Nanobody variants against a PaaI family thioesterase

The target is a PaaI family thioesterase from Pseudomonadota. The site consists of strand residues and nearby loops, and the binder is a 113-residue nanobody.

Target sequence: MEYRAPDLTEQENFFGIEVPFMRLIGLRPCRIGSDECVTFLPIRHDLINSQGNMHGGTLLSVLDFTMSAAARSHEPYCFSVATINLNTQFLEYARKDITIVGKCIKRGKSISFCEGAVKTEGGRIIATATGVFKLFALPKSGV

Starting binder: DVQLQASGGGSVQAGGSLRLSCVASQNIEFIYGMGWYRQVPGSQRERVALIQFRRTKYAGSVEGRFTISRDNAKNSIYLQMNNLKPEDSAVYYCRAASGRGYWGQGTQVTVSS

All structures and shifts in binding here are computed, and none has been checked by experiment. Numbering is sequential along each chain, with no antibody scheme. Each variant is made from and compared with the template, the best design so far. Residues belong to the binder unless marked as the target's.

The first variant is Q26N/F30W/G33L, all in CDR1. Q26 grazes target R31 and G33 grazes target T9, while F30 pairs its backbone with target I32 and rests against target I32, G33 and S34. The changes are predicted to make binding far worse. No reliable pose emerges, and the three effects cannot be separated here.

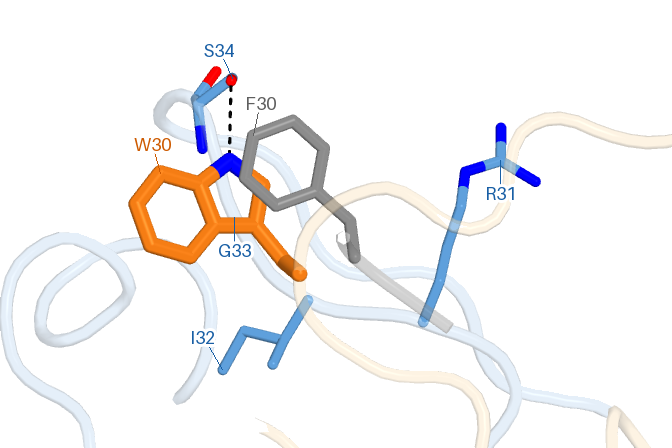
F30W beside target R31, I32, G33 and S34, with the old side chain gray, the new one orange and target residues blue. These views use one predicted model apiece and draw its polar contacts as dashes; some don't hold up in repeat predictions, and the text doesn't count them.

Y32S changes a CDR1 tyrosine that lies against target F15 and P29, hydrogen bonds to the backbone of target N13 and pairs its own backbone with target C30. In the prediction, this binder falls far short of the template. It has no dependable placement. Serine could still make the backbone bond, so the missing ring and its distant hydroxyl are the likely cause.

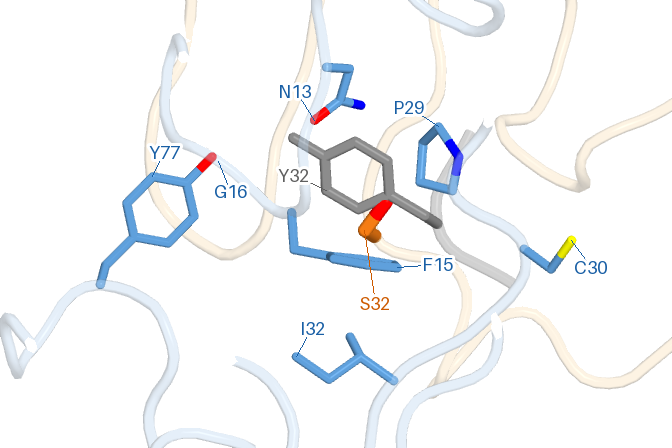
Y32S among target N13, F15, P29 and C30.

F30T replaces the ring lying over target I32, G33 and S34. This binder is predicted to outperform the template and takes its place. T30 keeps the backbone pairing and the contact with target I32 and G33, and adds a hydrogen bond to target R31. Nearby, I31 now meets target R31, and Y32 bonds to the backbone of target G16. Threonine probably fits because it favors an extended backbone and offers a hydroxyl.

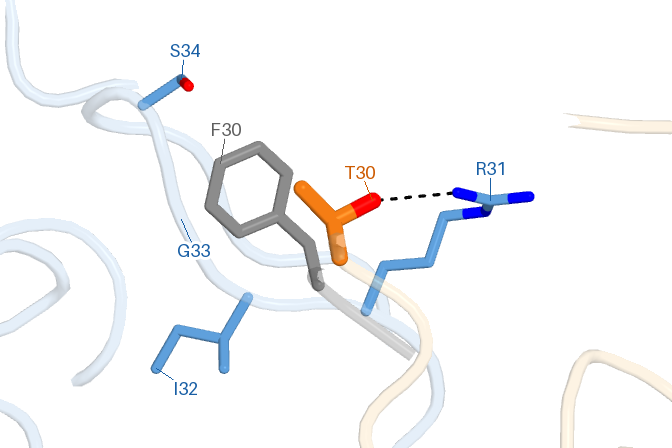
F30T beside target R31, I32, G33 and S34.

G99A adds a methyl in CDR3, where glycine brushes target R28, C30 and F40. Its computed effect is to reduce binding. A99 holds no lasting contact and the pose shifts. F53 reaches target I32, but Y32 loses its bond to target G16, and R47 and L50 leave target E12. The methyl may be hard to accommodate in this version of the loop.

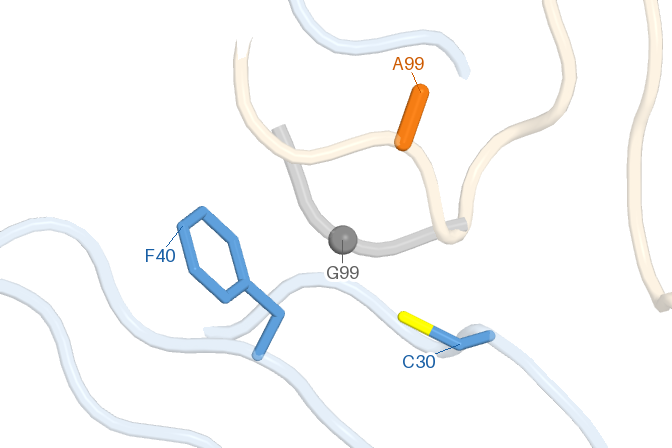
G99A near target C30 and F40.

R100L removes a CDR3 arginine that forms salt bridges with target D97 and E121, leans on target F40 and makes a backbone hydrogen bond to target R28. Taken on its own, it appears to disfavor binding in the model. L100 touches target R4 and F40 in a shifted pose, and R55 leaves target Y77. Greasy contact apparently does not repay the lost polar bonds.

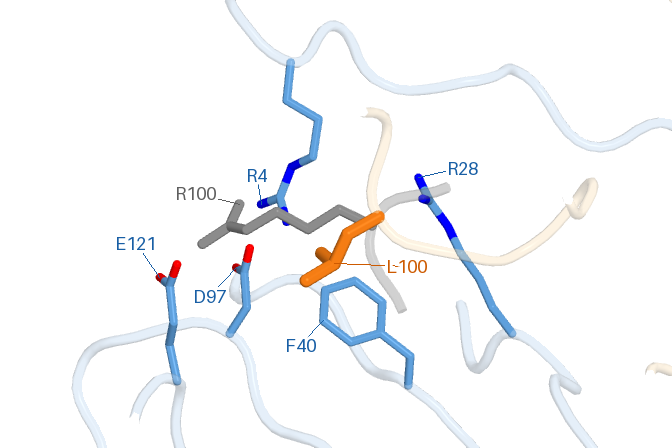
R100L with target R4, R28, F40, D97 and E121.

I31Y/Q52R/R100L alters all three CDRs. I31 rests on target R31, Q52 touches target E12 and has a backbone hydrogen bond with target Y77, and R100 bridges target D97 and E121. With these changes, we expect much looser binding. No convincing pose is found. R100L is already unfavorable alone, and the two larger side chains may add crowding.

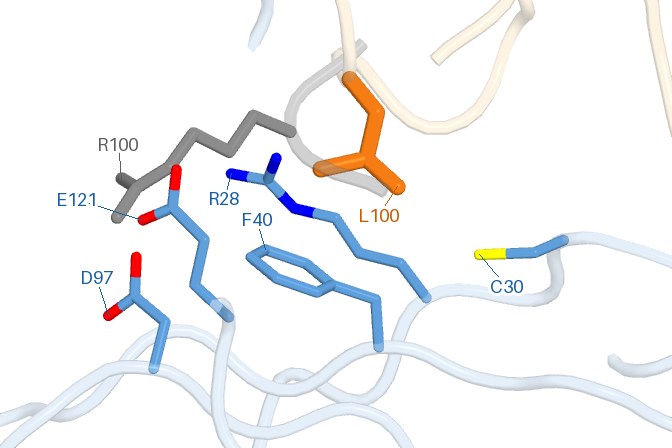
R100L laid onto the template's pose, near target R28, F40, D97 and E121.

Next is Y32S/R55A/R95P. Y32 now bonds to target N13, G16, C30 and Y77, R55 lies against target Y77, and R95 forms a salt bridge with target E10. The set makes predicted binding far worse. The binder cannot be placed with confidence. Y32S, already very damaging alone, could be enough to explain this.

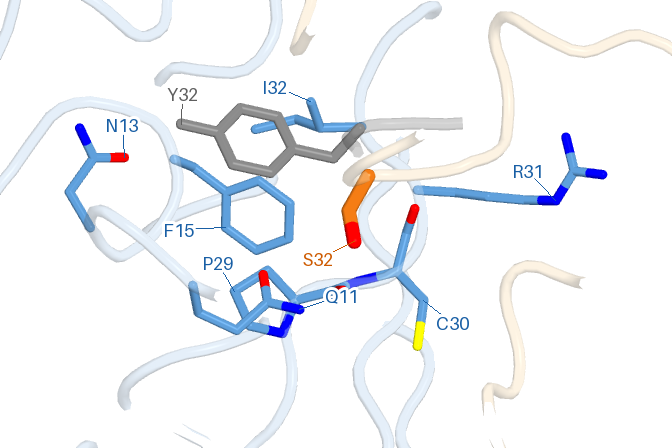
Y32S laid onto the template's pose, near target N13, F15, P29 and C30.

Q26N shortens by one carbon a side chain that now hydrogen bonds to target R31. The variant is computed to underperform the template by a wide margin. It yields no trustworthy pose. The shorter amide may fail to reach the arginine, though one bond hardly explains so large an effect.

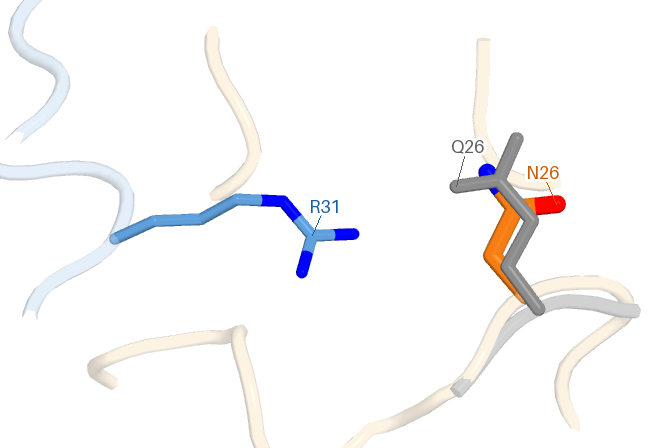
Q26N laid onto the template's pose, beside target R31.

F53L changes a CDR2 ring that sits on target P76 and Y77. This binder far outperforms the template in predicted binding and is carried forward. L53 keeps both contacts and adds target I32, while L50 leaves target E12. A branched aliphatic side chain probably fits between these hydrophobic residues better than a flat ring.

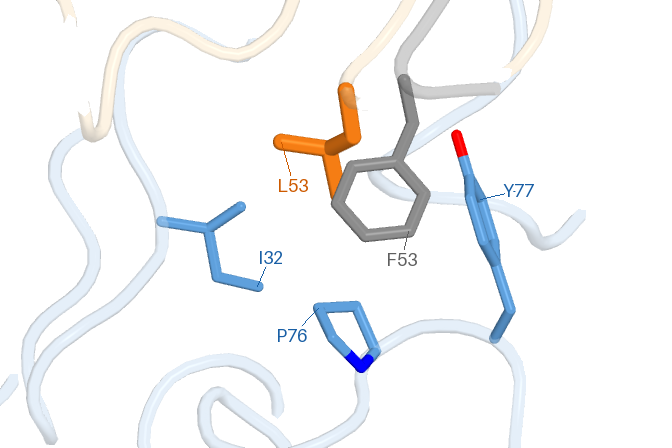
F53L with target I32, P76 and Y77.

Y32D puts a carboxylate where tyrosine lies against target F15, P29 and Y77 and bonds to target N13, G16 and C30. The modelled effect is a sharp reduction in binding. No reliable pose remains. Like serine, aspartate presumably cannot fill the ring's space, and burying its charge would be costly.

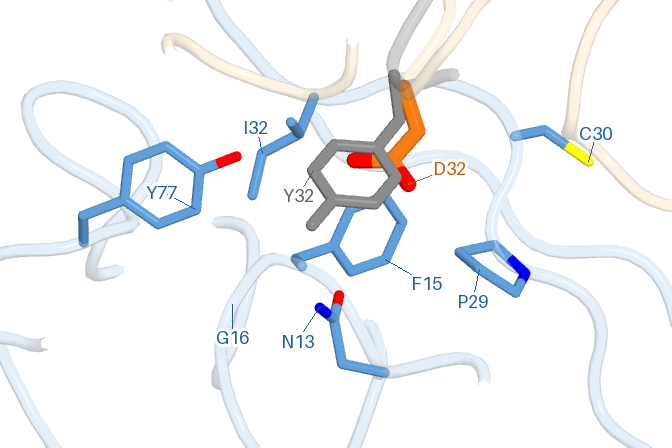
Y32D laid onto the template's pose, among target N13, F15, P29 and Y77.

G33E/S98L/G99A enlarges three small residues. G33 has no stable contact, S98 skims target C30, and G99 now makes a backbone hydrogen bond to target R28. Together the changes are predicted to favor binding, and this variant becomes the template. L98 settles against target C30, A99 keeps the backbone bond and meets target F40, and E33 finds no steady partner. R100 gives up target F40 and D97, and Y32 stops resting on target Y77. The new nonpolar contacts may explain the gain, but no single change can be credited. G99A alone was unfavorable on an earlier template, so its effect may depend on context.

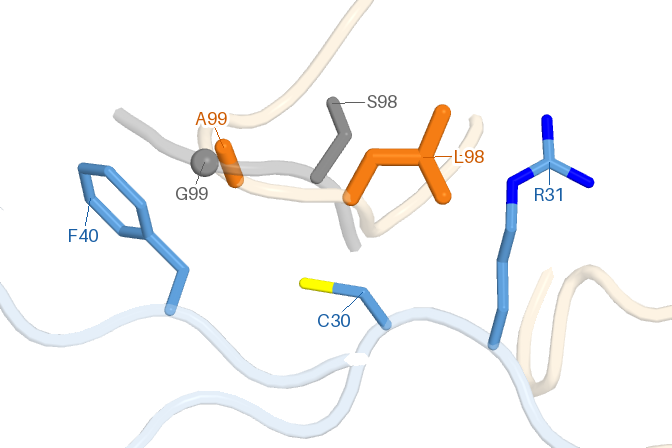
G99A and S98L near target C30, R31 and F40.

L53N swaps the leucine touching target I32, P76 and Y77 for a polar residue of similar size. The prediction is looser binding. N53 retains only target Y77, which suggests that this patch needs hydrophobic character as well as the proper size.

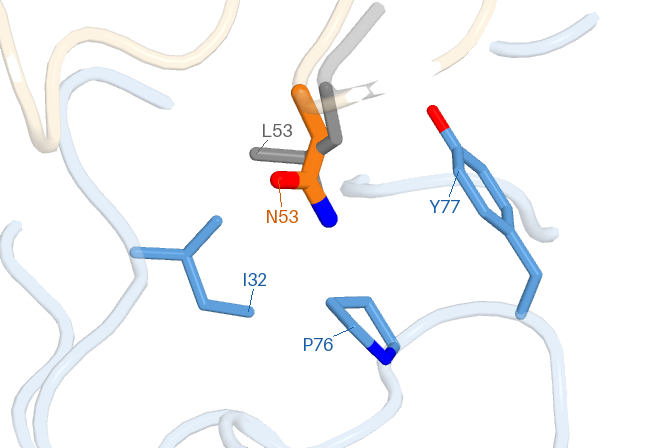
L53N with target I32, P76 and Y77.

L50I changes a CDR2 residue that no longer has a persistent target contact. It makes no real difference to predicted binding. I50 also stays clear of the target, which likely explains the tolerance.

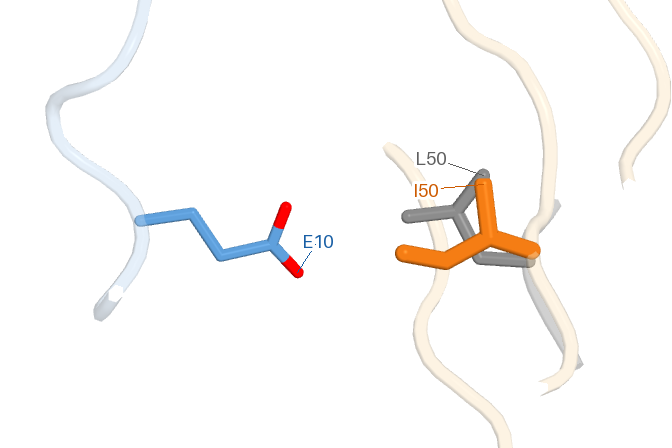
L50I near target E10.

A97N places an amide in CDR3, where alanine lightly touches target P29 and C30. The binder is computed to perform like the template. The pose shifts, but N97 makes the same faint contacts and apparently finds no hydrogen bond partner on the target.

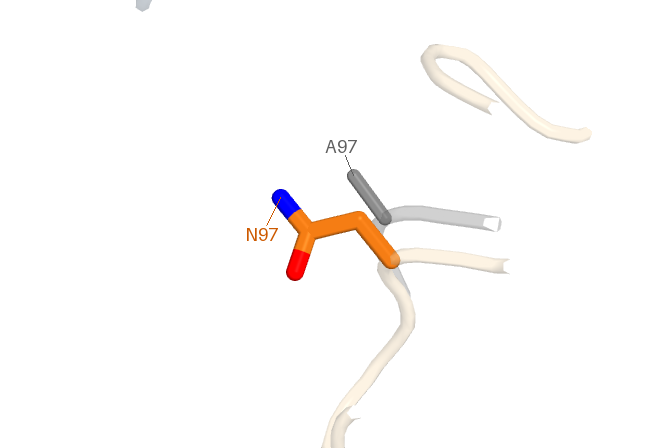
A97N, with no target residue close enough to draw.

M34L alters a CDR1 residue with no regular target contact. On its own, it appears neutral for modelled binding. L34 also stays off the target, and a new contact between Y32 and target N13 brings no evident benefit.

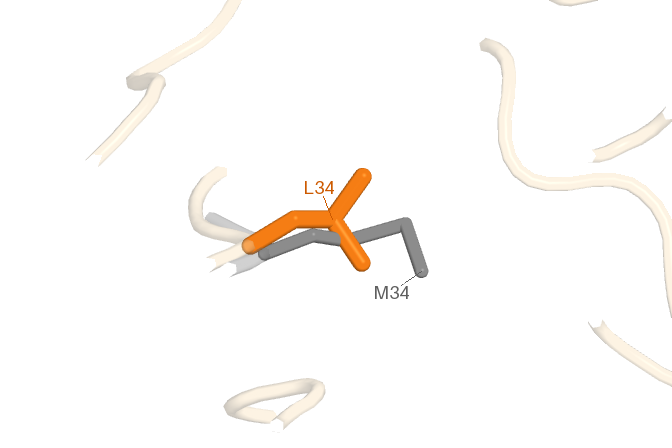
M34L, with no target residue close enough to draw.

Q52S/A97N/R100W comes next. Q52 has its backbone bond with target Y77, A97 grazes target P29 and C30, and R100 now only brushes target R28. Their predicted effect is to reduce binding greatly. In a shifted pose, W100 spreads over target F40, D97, T120 and E121, but S52 makes no steady contact, L53 loses target I32 and P76, and Y32 loses target G16. The new surface seems to come at the cost of more valuable contacts. A97N is neutral alone, so suspicion falls on the other changes or the combination.

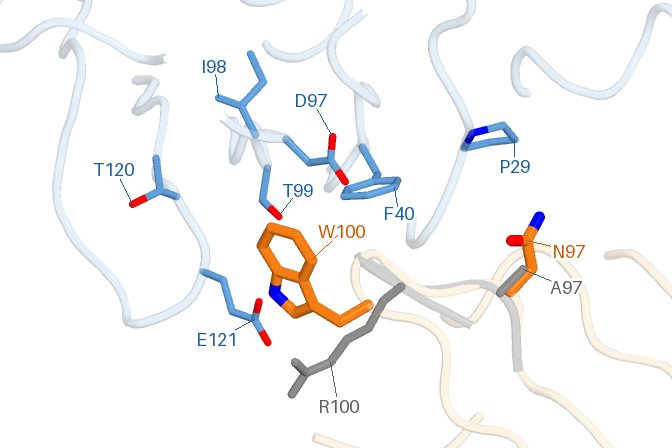
R100W and A97N, with the template laid onto the new pose, near target P29, F40, D97, T120 and E121.

In Y32W/L50F/R55E, the outgoing Y32 rests on target F15 and bonds to target N13, G16, C30 and Y77, L50 has no steady partner, and R55 leans on target Y77. With these changes, much looser binding is expected. No credible pose results. Tryptophan may be unable to reproduce the tyrosine's bonds, though its effect is not isolated.

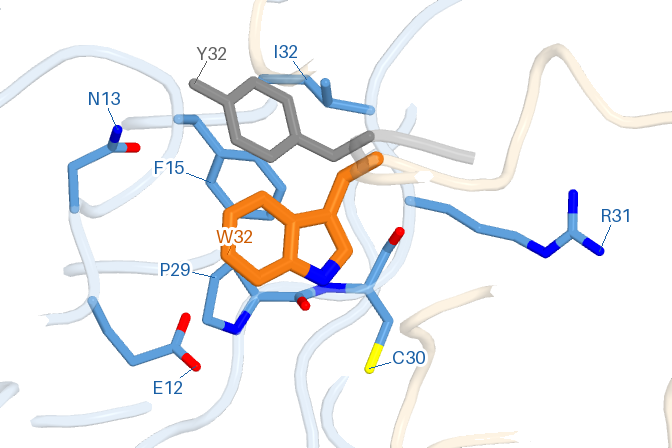
Y32W laid onto the template's pose, near target N13, F15, P29 and C30.

The best design carries F30T/G33E/F53L/S98L/G99A. It has a confidently modelled interface and is predicted to bind far better than the starting binder.

Final binder: DVQLQASGGGSVQAGGSLRLSCVASQNIETIYEMGWYRQVPGSQRERVALIQLRRTKYAGSVEGRFTISRDNAKNSIYLQMNNLKPEDSAVYYCRAALARGYWGQGTQVTVSS

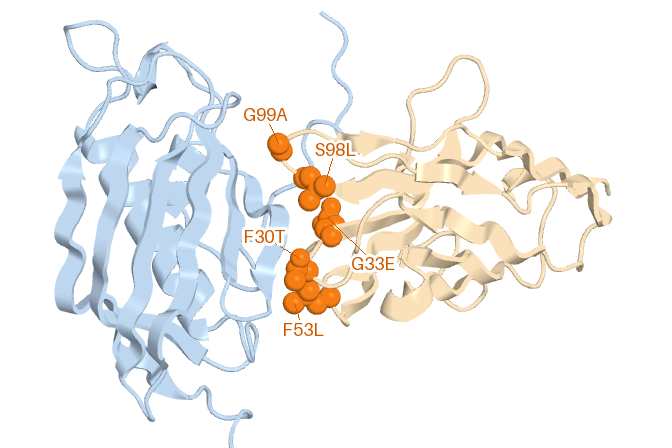
The final complex, with the target pale blue, the binder pale orange and side chains that differ from the start as orange spheres.

The predictions favor a binder whose CDR1 pairs backbone to backbone with the target strand at C30 and I32. Around that pairing, they favor threonine at 30 and glutamine at 26, both bonding to target R31, and tyrosine at 32, which reaches target N13, F15, G16 and Y77. In CDR2, leucine at 53 suits the patch of target I32, P76 and Y77 better than phenylalanine or asparagine, with Q52 and R55 also meeting target Y77. In CDR3, nonpolar L98 and A99 cover target C30 and F40, though they are supported only as a set with E33.

Conservative changes at 34 and 50, and asparagine at 97, make little predicted difference. The predictions argue against small polar or acidic residues at 32, a shorter amide at 26, leucine in place of a salt-bridging R100, and combinations that gain peripheral contact while pulling Y32 and L53 from their partners.